Client: Which surface of the target, small ribosomal subunit protein bS6 from Chloroflexota, does this nanobody cover?

Target: MRSYELMMVISPELAEEEVSATVERVQRFISERGGEVTKLDHWGRRRLAYPIKRFTEGHYVLAQFRLDGSAVRELNRSLEVSEPVLRHLVVRTDEDEEE

Starting binder: EVQLVESGGGLVQPGGSLRLSCAASGFTLRRYGISWVRQAPGKGLEWIGRIYRGDYTEYNPSLKSLVTISRDNSKNTLYLQMNSLRAEDTATYYCARGEKPGLADFLLPIASLQYWGQGTTVTVSS

A model of the two together, with the target as the first chain:
């Protein structure tokens, strides 16, 4: 189990309920594989540095979680094919815990 | 104190290549998203790209084919490789960091960047 941070940029065309459903699927993915979401922040709509699929903004959701590394690869592949997710990035964070 | 110092600018001929450096101090470069931004004479700021932990990079789509961002964590230094330079690439080049570490500034506009270097000037001319 390692610590990770995920940022998702979700299509601005989705209603709040659809954004929540998208986030809940990620939370379920993590819990079903023995992981734990430790922080979840909805940042709301934000402007993008450049347009993506003609959208100039997106819904930003930040998650911090613990998960096995093989399951993170699976999560990344799932997010890459998730149509409402415009962009995402997962980074490992636990080497910073030993300050 | 957080400091970013760009270097490696200068005069280069059209078609040439140049690598800029950004030396970071006062923080661990690896923990933050770090951007390259440029400003041509008389023009506004143009975001070039950003690098995150794990060497993941994002680029302004209009510049993606011309530039590569990399870093050396052991030297706490960020790099910008530029190829096939043109007169319109003449600009002052800055590295900049957001306020928070991690993914907090993922794909956000340059208005979110808090700490800036002094810049290094690249002139592309015959």
């Amino acid at each position: 189990m390692r610590s990770y941070e995920l940022m998702m940029v979700i299509s601005p065309e989705l209603a709040e309920e659809e954004v929540s459903a998208t986030v809940e699927r990620v939370q379920r993915f993590i819990s079903e594989r023995g992981g734990e979401v430790t922080k979840l922040d909805h940042w709301g709509r934000r402007r993008l540095a450049y347009p993506i699929k003609r959208f100039t903004e997106g819904h930003y959701v930040l998650a911090q979680f613990r998960l096995d590394g093989s399951a993170v690869r699976e999560l990344n592949r799932s997010l890459e094919v998730s149509e409402p997710v415009l962009r995402h990035l997962v980074v490992r964070t636990d080497e910073d815990e030993e300050e | 104190e957080v400091q970013l110092v760009e270097s490696g600018g200068g005069l280069v001929q059209p078609g040439g290549s140049l690598r800029l450096s950004c030396a970071a101090s006062g923080f661990t470069l690896r923990r933050y998203g770090i951007s390259w931004v440029r400003q041509a004479p008389g023009k506004g700021l143009e975001w070039i790209g950003r690098i995150y932990r794990g060497d993941y990079t994002e680029y302004n789509p209009s510049l993606k084919s011309l530039v590569t961002i990399s870093r050396d964590n052991s030297k706490n230094t960020l790099y910008l490789q530029m190829n096939s330079l043109r007169a319109e690439d003449t600009a002052t080049y800055y590295c900049a960091r957001g306020e928070k570490p991690g993914l907090a500034d993922f794909l956000l506009p340059i208005a979110s960047l808090q700490y800036w270097g002094q810049g290094t000037t690249v002139t592309v001319s015959s």

Consultant: It covers a largely hydrophobic face of beta strands, a neighbouring loop and an acidic helical stretch. Every structure and outcome here is predicted, with no binding measurements involved. Numbering is sequential along each chain, not by an antibody scheme.

Client: The first step is F106->A in the binder's CDR3. F106 lies against target M7, V9, R87, H88 and L89, and its backbone hydrogen-bonds to Y60. What happens to affinity?

Consultant: Predicted affinity falls sharply. Alanine retains only the backbone bond and the M7 contact. Binder L107 now reaches M7 too, but apparently cannot make up for the ring. The start remains the running best.

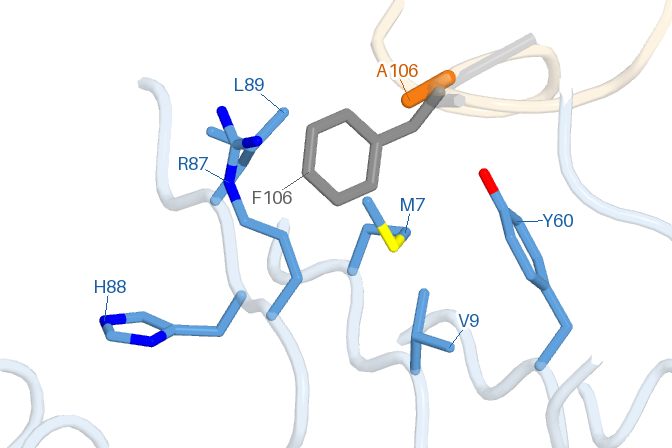
F106->A, with the old side chain gray, the new one orange, and target M7, V9, Y60, R87, H88 and L89 blue. In every panel, a dashed line is a polar contact in that particular model; the discussion ignores those that don't recur across predictions.

Client: Binder G102, in CDR3, only grazes target E5. How does G102->N change affinity?

Consultant: Predicted affinity rises. Asparagine rests against E5 and hydrogen-bonds to it, probably supplying contact that glycine cannot. N102 joins the running best.

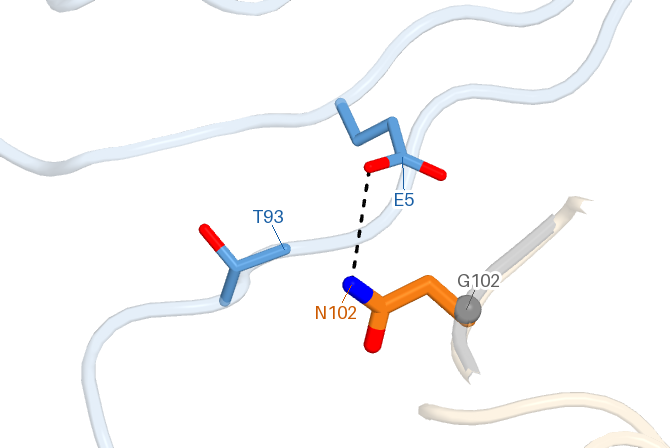
G102->N beside target E5 and T93.

Client: Binder L103 contacts target E5, L6, M7, L89 and V91, with a backbone hydrogen bond to E5. True or false: L103->W boosts affinity.

Consultant: False; predicted affinity drops steeply, so leucine stays. No reliable binding arrangement emerges, perhaps because tryptophan is too bulky for this spot.

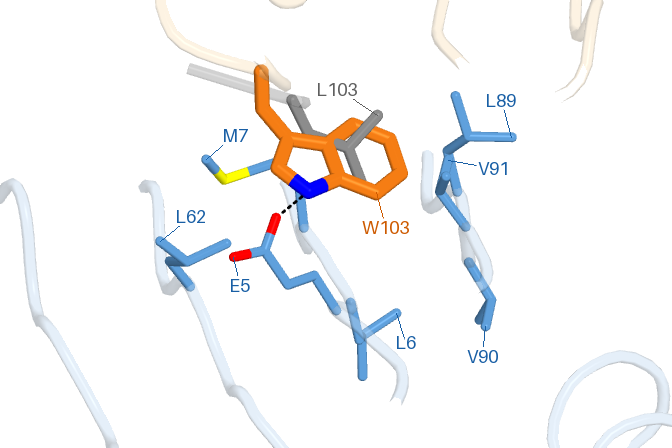
L103->W among target E5, L6, M7, L89 and V91.

Client: Binder A104 lightly brushes target E5, M7 and W43. Does A104->I weaken or strengthen the association?

Consultant: It greatly weakens the modelled association. Isoleucine presses against W43, but binder N102 loses its hydrogen bond to E5, and binder L103 its contact with target L6. The branched side chain may displace its neighbours. Alanine is kept.

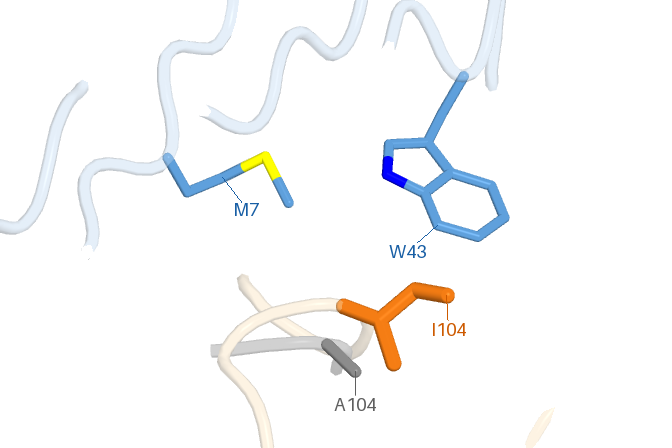
A104->I near target M7 and W43.

Client: Back to binder F106, whose ring lies across the target's strands. How would you characterise F106->D?

Consultant: Severely impaired binding is predicted, with no dependable placement of the binder. Together with the alanine result, this suggests that the patch needs a large nonpolar group. F106 stays.

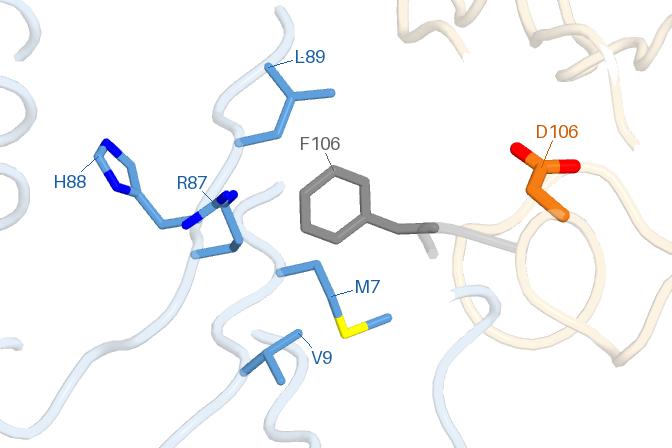
F106->D, overlaid on the earlier design's pose, with target M7, V9, R87, H88 and L89.

Client: What happens to affinity with L103->K, replacing the binder leucine that nestles against target L6, M7, L89 and V91?

Consultant: It is predicted to fall heavily, and the pose becomes uncertain. Although target E5 is nearby, burying a charge among nonpolar residues is probably too costly. The running best keeps leucine.

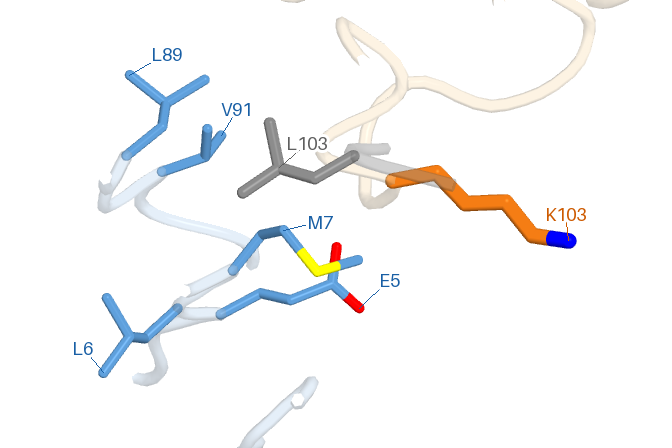
L103->K with target E5, L6, M7, L89 and V91.

Client: In CDR1, binder R30 forms a salt bridge with target D96. Describe the effect of R30->Y.

Consultant: Predicted affinity holds about steady, and R30 stays. Tyrosine merely skims target E95 and D96, so the bridge seems to add little, as is common where water competes for charges.

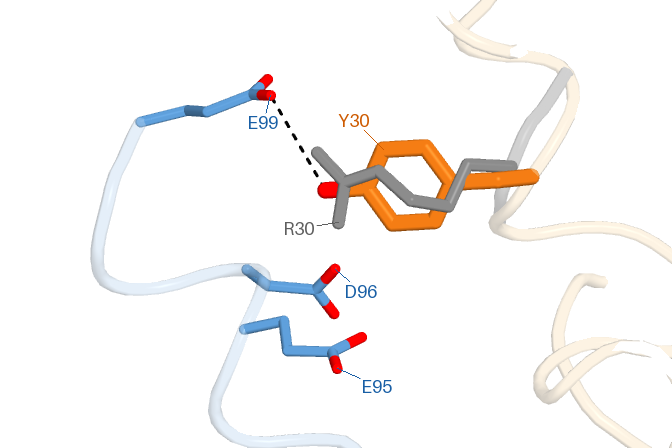
R30->Y near target E95, D96 and E99.

Client: Binder P109, in CDR3, rests on target R47 and L48. True or false: P109->W raises affinity.

Consultant: False; computed affinity goes down. Tryptophan contacts target R47 and A49 and makes a backbone hydrogen bond with R47, while binder W47 also meets A49. However, the L48 contact disappears, as does binder N102's hydrogen bond to target E5. Proline may help hold the loop's shape, and it is retained.

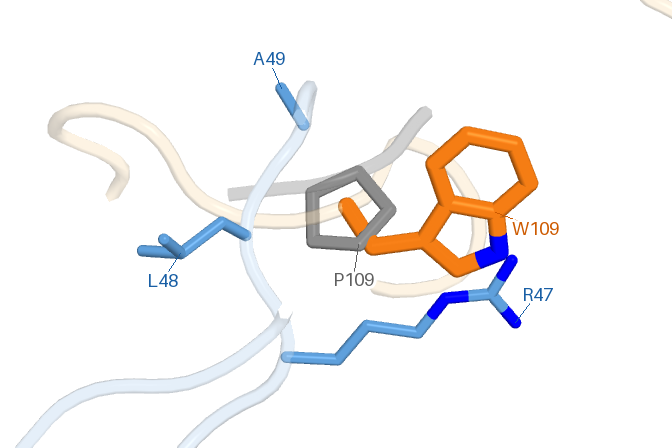
P109->W beside target R47, L48 and A49.

Client: Does R30->G, removing the binder side chain paired with target D96, weaken or strengthen the association?

Consultant: Neither, to any clear degree, in the prediction. Glycine makes no lasting target contact, again suggesting that this salt bridge is dispensable. The running best is unchanged.

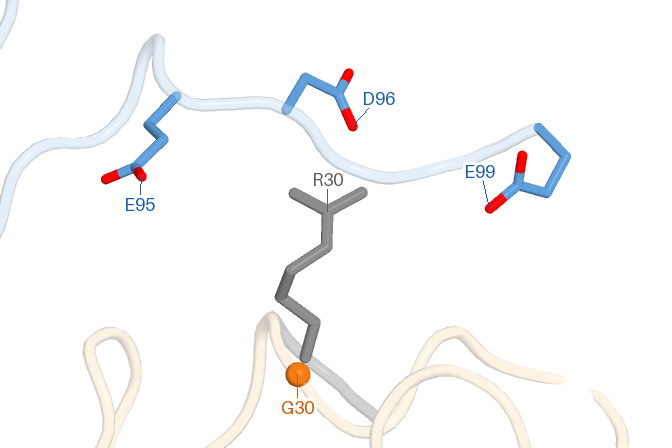
R30->G with target E95, D96 and E99.

Client: Binder N102 both leans on target E5 and hydrogen-bonds to it. Characterise the outcome of N102->S.

Consultant: Impaired binding is expected. Serine keeps a hydrogen bond but loses the packing, so asparagine's advantage over both serine and glycine probably involves its fuller contact with E5. N102 stays.

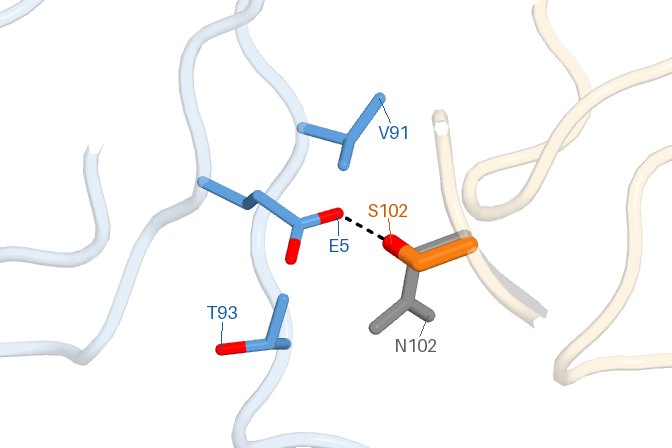
N102->S near target E5, V91 and T93.

Client: Binder L108, in CDR3, sits against target Y60. What happens to affinity with L108->D?

Consultant: Predicted affinity plunges, so leucine remains. There is no trustworthy pose to inspect, but a short, charged side chain is probably a poor partner for that aromatic ring.

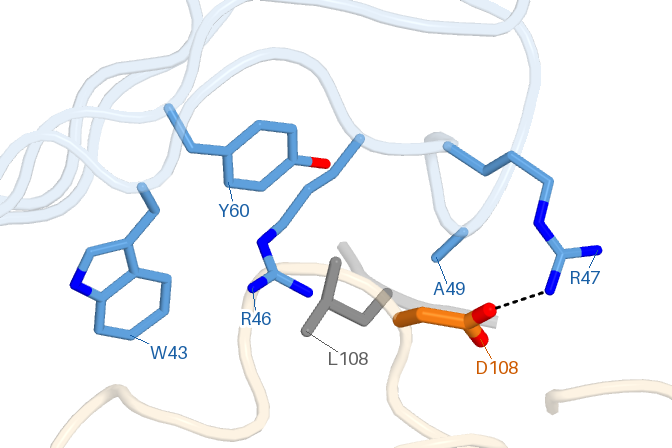
L108->D among target W43, R46, R47, A49 and Y60.

Client: Binder R31, in CDR1, touches target D96. How does affinity respond to R31->L?

Consultant: Predicted affinity is roughly level. Leucine hardly reaches D96, which suggests that this contact also contributes little. The replacement is not carried forward.

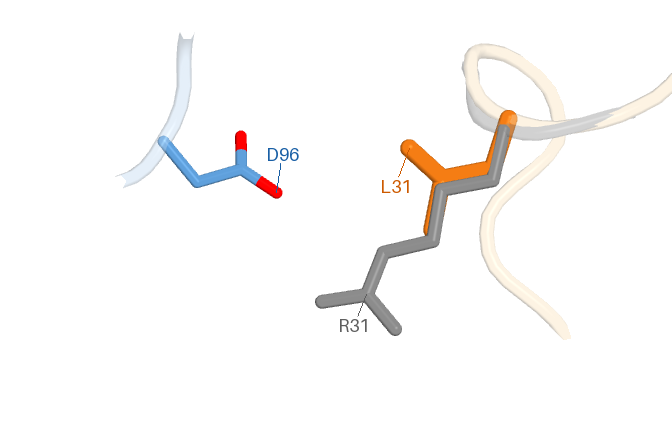
R31->L beside target D96.

Client: In CDR2, binder E58 lies against target Y50 and hydrogen-bonds to it. True or false: E58->D boosts affinity.

Consultant: True, predicted affinity goes up. Aspartate keeps both interactions, and binder framework residue W47 gains contact with target A49. The shorter acid may let the target's loop settle closer. D58 joins N102 in the running best.

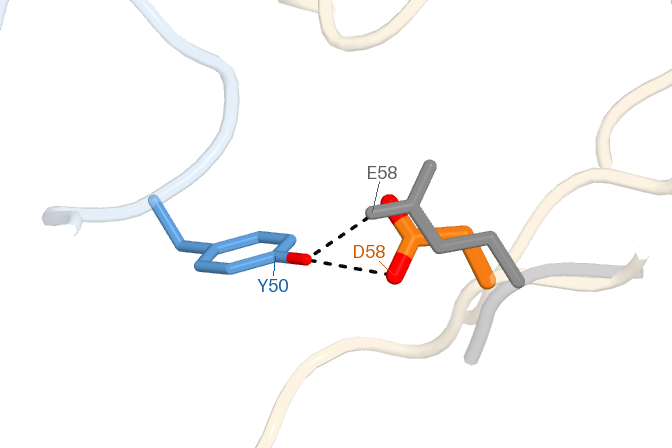
E58->D beside target Y50.

Client: Binder L107, in CDR3, touches target Y50 and R87, and its backbone hydrogen-bonds to A49 and Y60. Does L107->F weaken or strengthen the association?

Consultant: It weakens the predicted association greatly. The ring meets target M7, V9, Y60, R87 and L89, the A49 bond and Y50 contact are lost, and the binder shifts, rearranging its CDR2 contacts. Binder F106 loses M7, so the two rings may compete for one patch. L107 stays.

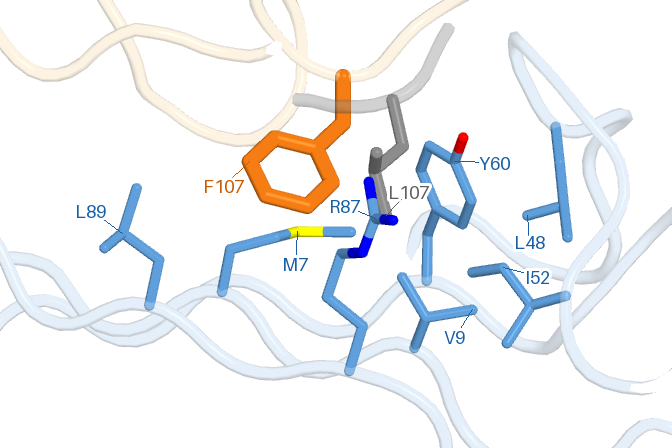
L107->F among target M7, V9, Y60, R87 and L89.

Client: Binder Y52, in CDR2, rests on target L89. How would you characterise Y52->H?

Consultant: Predicted binding is badly impaired, so tyrosine is kept. The contacts do not explain this: histidine still touches L89, and binder R31 and R53 even gain interactions with target D96.

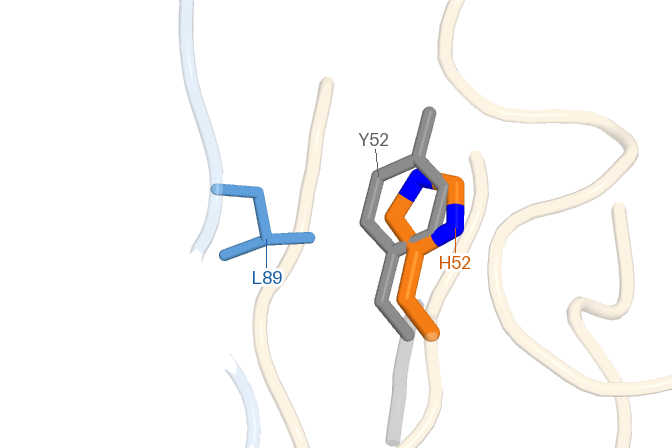
Y52->H beside target L89.

Client: Binder A111, in CDR3, has no consistent contact with the target. What happens to affinity with A111->E?

Consultant: Predicted affinity rises. Glutamate forms a salt bridge with target R47, and binder R53 gains one with target D96. Pairing with R47's positive charge probably extends the interface. E111 enters the running best.

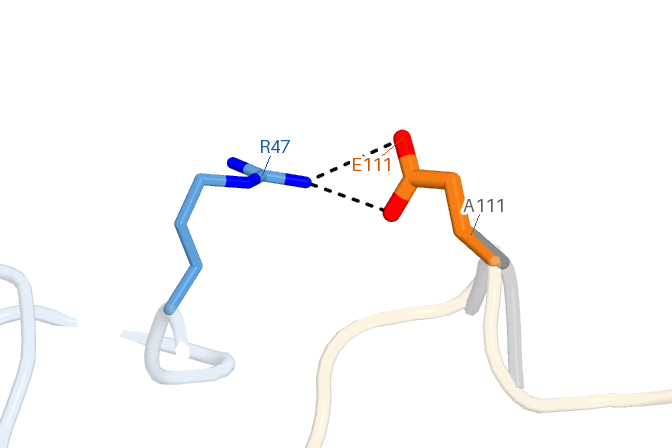
A111->E beside target R47.

Client: Which design ranks highest overall?

Consultant: The one carrying E58->D, G102->N and A111->E. Its interface is modelled with confidence, and its predicted binding is far better than the starting binder's.

Final binder: EVQLVESGGGLVQPGGSLRLSCAASGFTLRRYGISWVRQAPGKGLEWIGRIYRGDYTDYNPSLKSLVTISRDNSKNTLYLQMNSLRAEDTATYYCARGEKPNLADFLLPIESLQYWGQGTTVTVSS

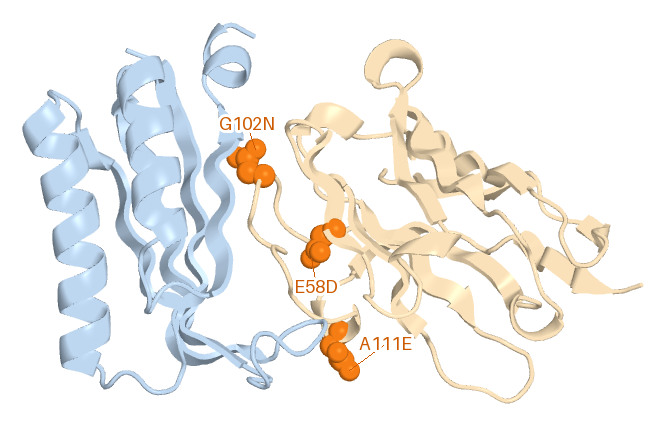
The whole final complex, with the target pale blue, the binder pale orange and side chains that differ from the start as orange spheres.

Client: So what does this target want from a binder?

Consultant: The predictions favor a closely fitted, hydrophobic CDR3: L103 and F106 on the target's strands, with L107 and L108 alongside. They also prefer a small alanine at binder position 104, proline at 109 and, in CDR2, tyrosine at 52.

Around that core, they favor polar side chains of suitable length: asparagine at 102 against target E5, aspartate at 58 against target Y50, and glutamate at 111 opposite target R47. Binder positions 30 and 31 tolerate the replacements tried, despite facing an acidic patch.

They argue against putting charge at 103, 106 or 108, removing the ring at 106, or adding bulk at 103, 104, 107 or 109. Extra contacts appear to help when they leave the core's fit intact.